# Mutating a nanobody against the toxin HicA

Target, the bacterial toxin HicA: MTEKILGQMRREPTNVRFSALLKVCTQYFGEPRRSGTSHAVFKTPWPGDPRVNIQNDNGKAKAYQVRQVLQAIEKLTESQHAR

Starting nanobody (numbered sequentially, not by an antibody scheme): EVQLQASGGGLVQAGGSLRLSCAASGRTFSIVISAWFRQAPGKEREFVTAIHLALGIASYTDSVKGRFTISRDNAKNTVYLEMNSLKPEDTAVYYCATANQGWGDYATRPSDYNYWGQGTQVTVSS

In silico complex, binder last:
């Protein structure tokens, strides 16, 4: 499920539904710090960028935010220790 | 709003194996970390292992490394603990727990977890 959405995010960042991106962000970063029908803001373990903020644009996510989320997931993976 | 059901405990001889399961229900979509803790008689509850469900990255307390393996089946909202080469000192009630926040190595204290199962008894006889 999540891997299918991640593949879509990489291939077509301009064609990702907000609801799908919300699910991905929630699974990686937990429940959003702030959420509404048009916005969701998530905590990250690092200060500053990349931030995980997503916006609903007529049912779609904004492409630059899709790319930011992918960067954040990559950074999250790097921040985890092999144990 | 998350309910956890731990199962699979039992009596086993030293050197034996057991597989524990923890099934989650309710608001499972925001579970980030799943973990196993254990509590032996007269001791405090201690961290055993945790897994970040989306990343699939696991951490283990030193005393179980190489013997225990945590895994997940996200489609079933279930995590497993495969316990091999069991020792009498592994005897304890095993509790699964989940957190909606956290990032791997930081989730080793019981206070880091939001929801807890009732536990399942593991007894290892010599």
């Amino acid at each position: 499920m999540t891997e299918k959405i991640l593949g879509q995010m990489r291939r077509e960042p301009t064609n990702v539904r907000f609801s799908a991106l919300l699910k991905v962000c929630t699974q990686y970063f937990g429940e959003p710090r702030r959420s509404g029908t048009s916005h969701a803001v998530f905590k990250t373990p690092w200060p500053g960028d990349p931030r995980v903020n997503i916006q609903n644009d007529n049912g779609k996510a904004k492409a630059y935010q899709v790319r930011q989320v992918l960067q954040a997931i990559e950074k999250l993976t790097e921040s985890q220790h092999a144990r | 709003e998350v309910q956890l059901q731990a199962s699979g405990g039992g009596l086993v001889q030293a050197g034996g194996s057991l597989r524990l399961s923890c099934a989650a229900s309710g608001r499972t979509f925001s579970i980030v970390i799943s973990a196993w803790f254990r509590q032996a008689p007269g001791k405090e509850r201690e961290f055993v292992t945790a897994i970040h469900l989306a990343l699939g990255i696991a951490s283990y307390t030193d005393s179980v490394k190489g013997r225990f393996t945590i895994s997940r089946d996200n489609a079933k909202n279930t995590v497993y603990l495969e316990m091999n080469s069991l020792k009498p000192e592994d005897t304890a009630v095993y509790y699964c727990a989940t957190a909606n926040q956290g990032w791997g190595d930081y989730a080793t204290r019981p206070s880091d977890y939001n929801y807890w199962g009732q536990g399942t008894q593991v007894t290892v006889s010599s």

All structures and binding effects described here were computed rather than measured.

## 1. F29S

The F29S variant was predicted to bind about as well as the starting design. The binder's F29, in CDR1, only grazed the target's T26, Q27 and E31, and serine still grazed T26. The aromatic ring apparently contributed little from the edge of the interface. The starting design remained the best so far.

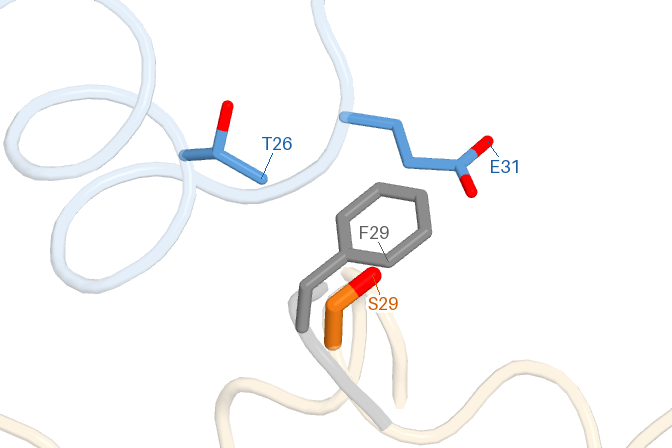
F29S near the target's T26 and E31, with the old side chain in gray, the new one in orange and target residues in blue. Each close-up shows one of several predicted models, with close polar atoms joined by dashes; the text goes by what most predictions agree on, which may be fewer bonds.

## 2. Y106Q

The computed verdict on Y106Q was favorable. Neither tyrosine nor glutamine at this CDR3 position made lasting contact with the target, but the binder's N100 gained a backbone-to-backbone hydrogen bond with the target's E31. The mutation may have let the loop settle differently, although the contacts did not establish a cause. Y106Q was carried forward.

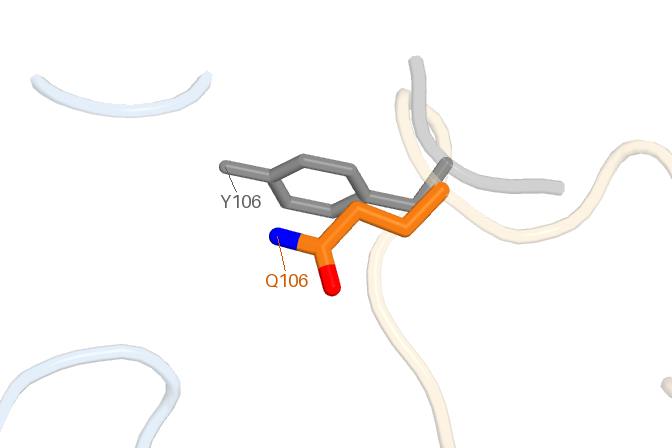
Y106Q, with no target residue close enough to be drawn.

## 3. L55F

Under L55F, the modelled interface became much weaker. The binder's L55, in CDR2, had nestled against the target's helical residues Y28, L76, T77 and Q80. With phenylalanine, no reliable binding arrangement emerged. Both side chains are hydrophobic, so the site probably also demanded a shape that branched leucine supplied and a broad, rigid ring did not. Leucine stayed.

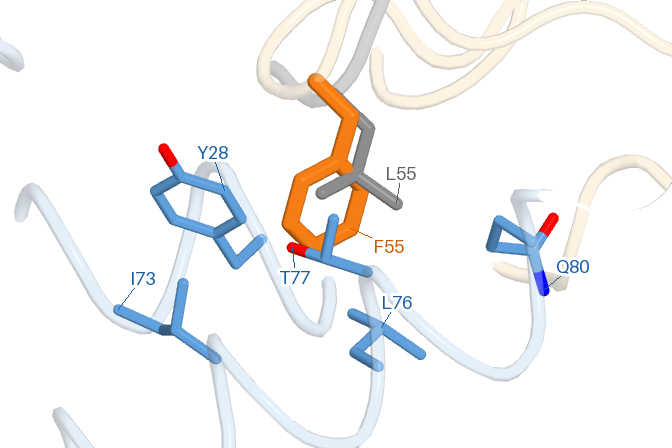
L55F with the target's Y28, I73, L76, T77 and Q80.

## 4. I57S

The I57S variant was predicted to perform worse against the target than the best design so far. In CDR2, the binder's I57 lay against the target's T77, Q80 and H81, whereas serine only brushed Q80. Even polar residues offer carbon surfaces to pack against, and serine was probably too short to cover them. I57 was retained.

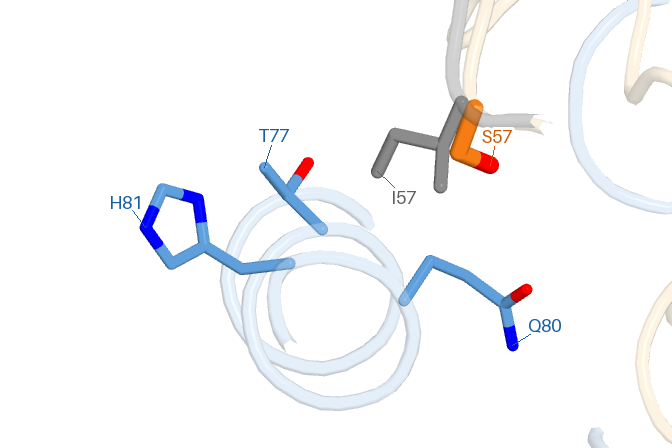
I57S with the target's T77, Q80 and H81.

## 5. R27G+N100D

With R27G+N100D, the binder was expected to hold the target less firmly. Glycine removed the salt bridge between the binder's R27, in CDR1, and the target's E31. Aspartate at CDR3 position 100 kept the backbone hydrogen bond to E31 but placed a negative charge near that glutamate. Lost attraction, added repulsion or both could explain the decline, and neither mutation was kept.

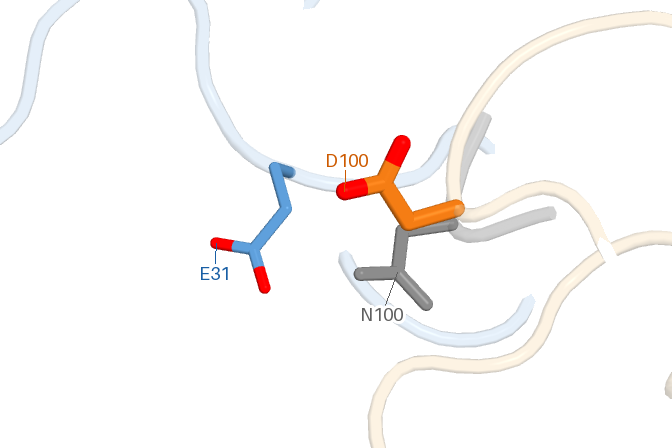
N100D with the target's E31.

## 6. L55D

In the L55D mutant, predicted binding fell sharply. The leucine's packing against the target's Y28, L76, T77 and Q80 was gone, and the complex could not be modelled with confidence. Aspartate is short and charged, and burying it beside a tyrosine and a leucine would be costly. Together with L55F, this suggested a need for both nonpolar character and the proper shape. The mutation was dropped.

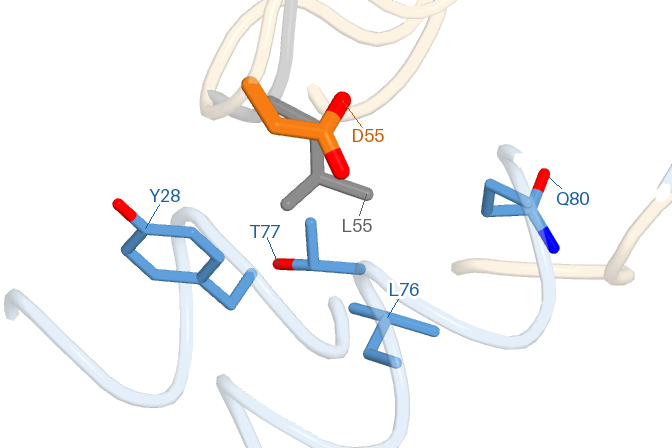
L55D, laid onto the earlier design's pose, with the target's Y28, L76, T77 and Q80.

## 7. H52Q

The H52Q variant was a weaker predicted binder than the best design so far. The binder's H52, in CDR2, both rested against the target's Y28 and hydrogen-bonded to its backbone. Glutamine barely reached Y28, and new packing between the binder's N100 and the target's E31 did not compensate. Glutamine can form hydrogen bonds too, but the histidine ring probably held its polar group in place while offering a flat packing surface. H52 stayed.

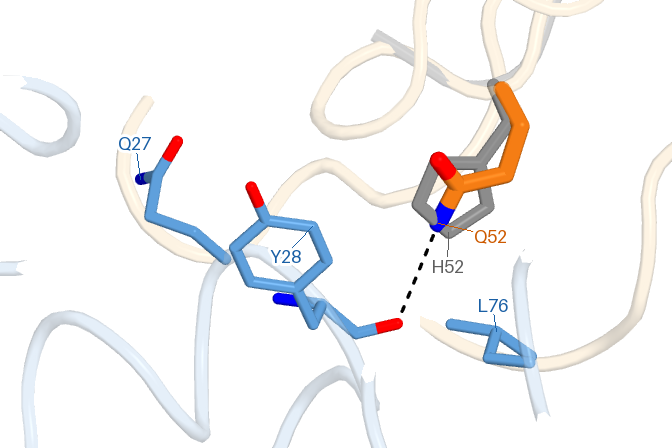
H52Q with the target's Q27, Y28 and L76.

## 8. R27T+L55Y

R27T+L55Y was computed to be strongly detrimental. It replaced the binder's arginine that paired with the target's E31 and the leucine that sat against Y28, L76, T77 and Q80, leaving no dependable model of the complex. Since L55F alone had been comparably damaging, the tyrosine ring was a plausible cause, but the share due to R27T could not be separated. Both were discarded.

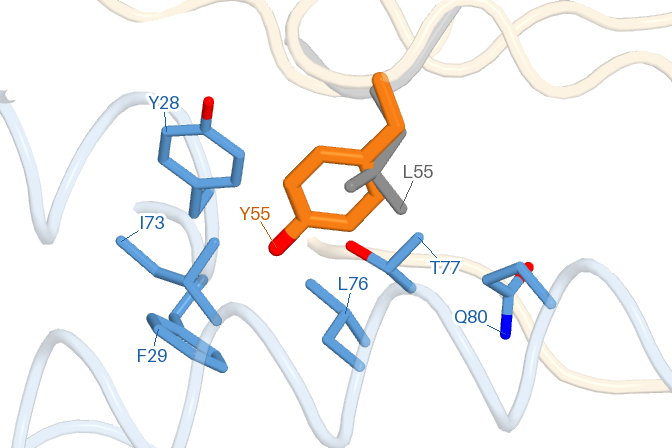
L55Y, laid onto the earlier design's pose, with the target's Y28, F29, I73, L76, T77 and Q80.

## 9. D105F

Under D105F, the predicted interface became neither stronger nor weaker. The binder's D105, in CDR3, had hydrogen-bonded to the target's Q80 and formed a salt bridge with R83, while phenylalanine kept only the packing against R83. Elsewhere, the binder's H52 gained contact with the target's L76, and N100 lost its backbone bond to E31. Gains may have offset losses, or the polar contacts may have been worth little near the target's chain end. The mutation was not adopted.

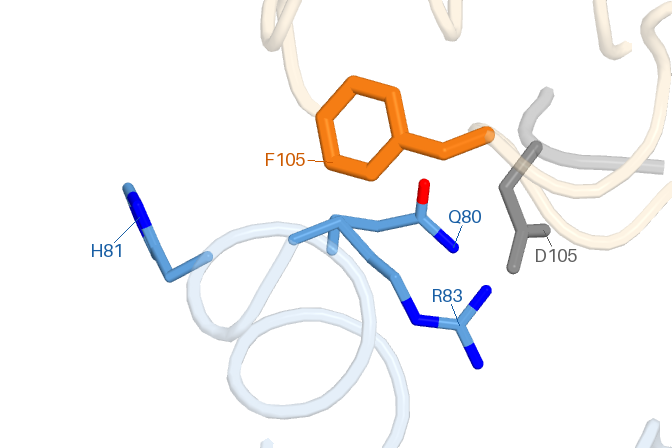
D105F with the target's Q80, H81 and R83.

## 10. S30T

The S30T variant performed on par with the best design so far in the predictions. The binder's S30, in CDR1, only skimmed the target's T26 and E31 in this model, and threonine made no persistent contact. Exchanging one small hydroxyl side chain for another apparently left little to gain or lose. S30T was not kept.

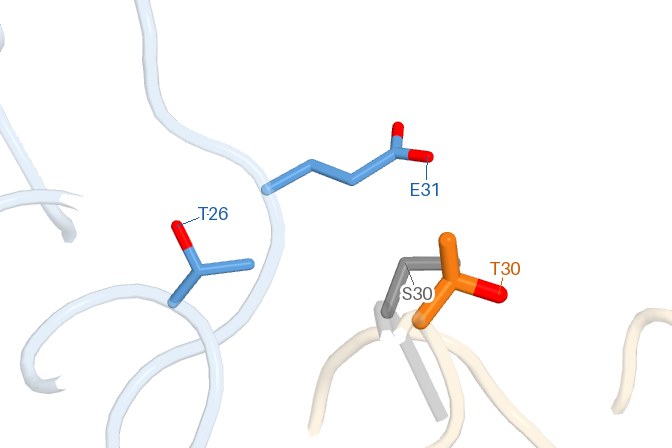
S30T with the target's T26 and E31.

## 11. W103Y+R109S

With W103Y+R109S, the modelled binder held the target less firmly. In CDR3, the binder's W103 had spread across the target's F29, K43, T44, P45 and L76. Tyrosine added a hydrogen bond to K43 but packed only against K43 and P45, and the backbone bond from the binder's N100 to the target's E31 disappeared. CDR3 position 109 had no stable target contact before or after. Reduced hydrophobic coverage was the likelier explanation, though R109S could have acted indirectly. Neither was carried forward.

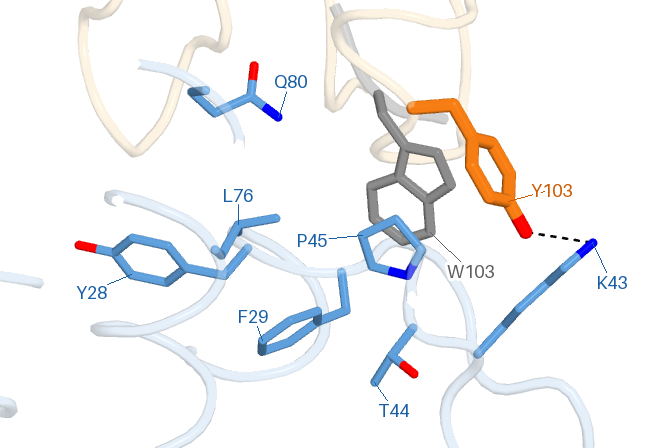
W103Y with the target's Y28, F29, K43, T44, P45, L76 and Q80.

## 12. G102V

In the G102V mutant, predicted binding was enhanced. The binder's G102, in CDR3, had made no sustained contact, whereas valine settled against the target's F29, P45 and L76. The binder's H52 also gained packing against L76, while W103 gave up its contact with P45. Valine's compact, nonpolar branch probably suited this hydrophobic patch, and replacing glycine may also have stiffened the loop. G102V joined Y106Q in the best design so far.

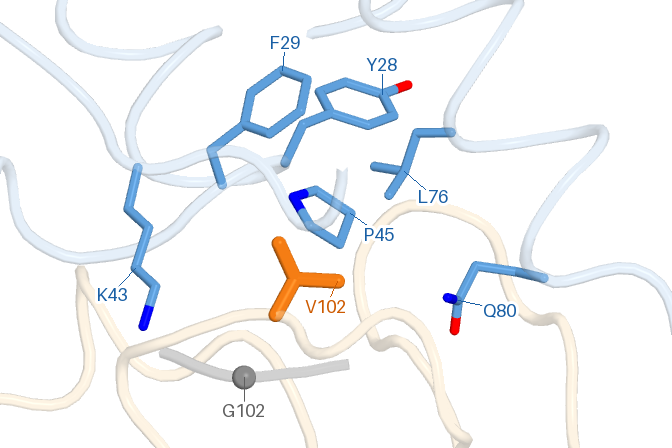
G102V with the target's Y28, F29, K43, P45, L76 and Q80.

## 13. F29R+L55Q

The F29R+L55Q variant was predicted to be a far weaker binder than the best design so far. It could not be placed on the target with confidence. The binder's F29 had been only in marginal contact with the target's T26, whereas L55 had packed against Y28, L76, T77 and Q80. Given the earlier results at these positions, the polar glutamine was the stronger suspect, although the pair did not isolate it. Both were dropped.

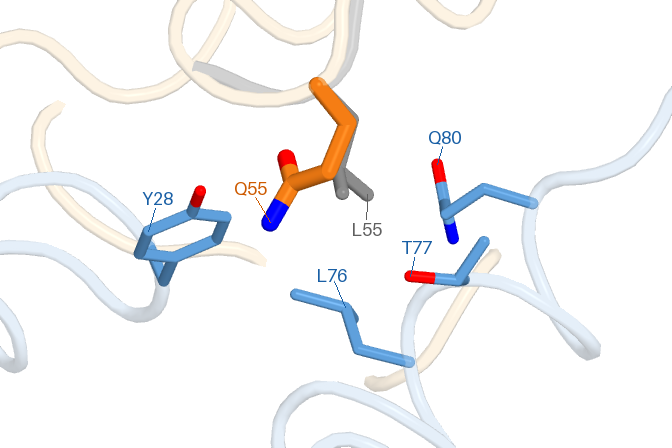
L55Q, laid onto the earlier design's pose, with the target's Y28, L76, T77 and Q80.

## 14. F29K+S30Y

F29K+S30Y was computed to be beneficial. Lysine at binder position 29 merely grazed the target's T26, as phenylalanine had. At position 30, serine had rested against the target's E31, while tyrosine extended across T26, E31 and P32. An aromatic ring can lie against proline and the carbon portions of polar side chains, so this broader coverage plausibly helped, though a contribution from the lysine could not be excluded. Both were carried forward.

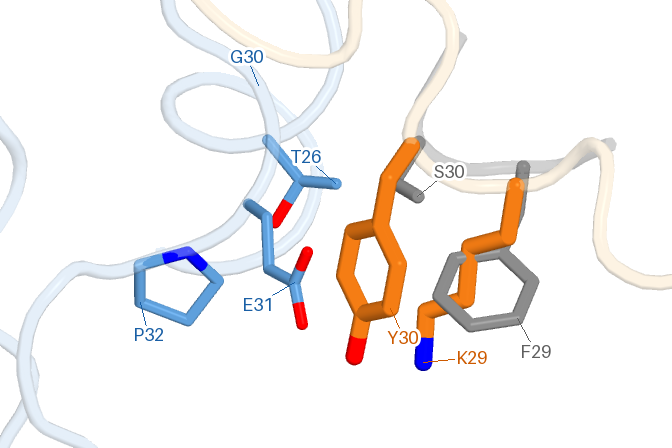
F29K+S30Y with the target's T26, G30, E31 and P32.

## 15. Y30S+N100T

Under Y30S+N100T, the predicted interface became weaker. Returning binder position 30 to serine gave up the target's T26 and P32, leaving only E31. Threonine at position 100 preserved the backbone bond to E31, and a new backbone bond from the binder's G104 to the target's R83 did not rescue the variant. The result supported a role for the tyrosine ring, with N100T as a confounder. Neither mutation was kept.

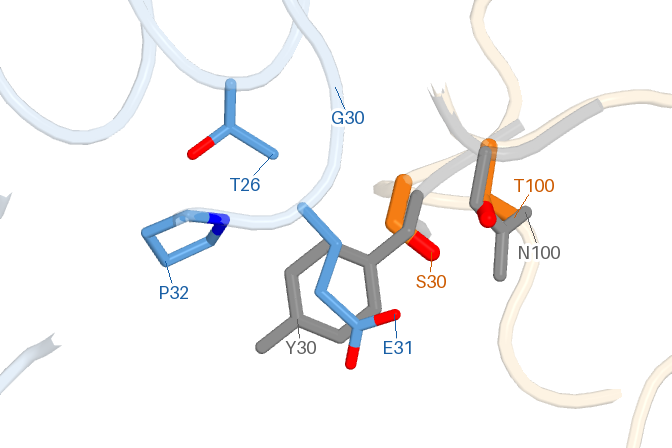
Y30S+N100T with the target's T26, G30, E31 and P32.

## 16. N100T+D105I

The N100T+D105I variant was expected to perform about as well as the best design so far. The binder's T100 again kept the backbone bond to the target's E31. The binder's D105 had no consistent contact in this background, whereas isoleucine packed against the target's P45 and S79 and made backbone hydrogen bonds to Q80 and R83. The binder's W103 also gained packing against the target's K43. These added contacts did not explain the unchanged outcome, and the pair was not adopted.

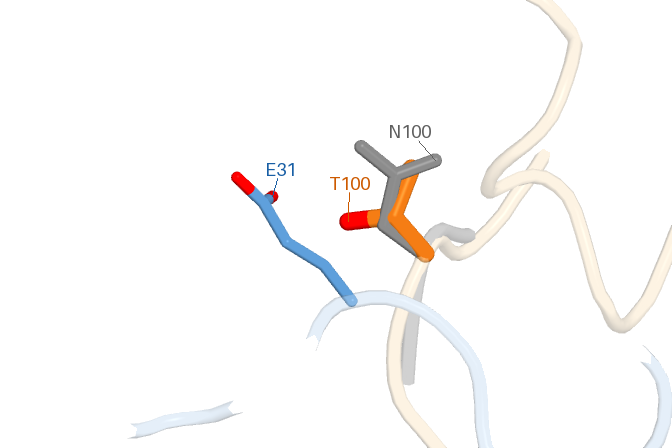
N100T with the target's E31.

## The best design overall

The best design was variant 14, carrying F29K+S30Y+G102V+Y106Q. It was predicted to bind far better than the starting nanobody, with a confidently modelled interface.

Final sequence: EVQLQASGGGLVQAGGSLRLSCAASGRTKYIVISAWFRQAPGKEREFVTAIHLALGIASYTDSVKGRFTISRDNAKNTVYLEMNSLKPEDTAVYYCATANQVWGDQATRPSDYNYWGQGTQVTVSS

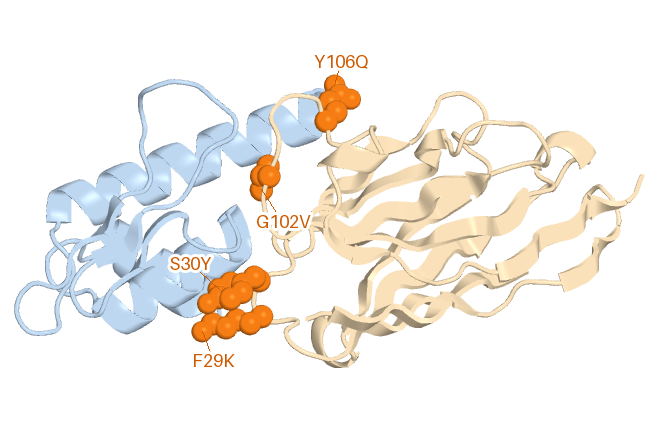
The final complex, with the target in pale blue, the binder in pale orange and side chains that differ from the start as orange spheres.

## What HicA wants from a binder

The predictions favored close packing by CDR2 against the target's helical surface around Y28, L76, T77 and Q80. Leucine at binder position 55 appeared most critical, since every variant with an aromatic, charged or polar replacement fared far worse. Beside it, they favored histidine at 52 to bond with the backbone of the target's Y28, and a sizable nonpolar side chain at 57 to cover the target's T77, Q80 and H81.

In CDR3, they favored valine over glycine at 102, against the target's F29, P45 and L76, and glutamine over tyrosine at 106, which lay against the target's R83 in the final model. Tryptophan at 103 seemed worth keeping, although it was only changed in a pair and was not among the final model's main contacts. In CDR1, paired mutations pointed to tyrosine at 30, across the target's T26, E31 and P32. Binder positions 29 and 105 appeared more tolerant.

The predictions argued against replacing L55 or H52, shrinking I57 or Y30, and removing a positive charge while adding a negative one near the target's E31. Overall, they favored well-fitted nonpolar and aromatic side chains, while extra hydrogen bonds did not reliably bring a gain.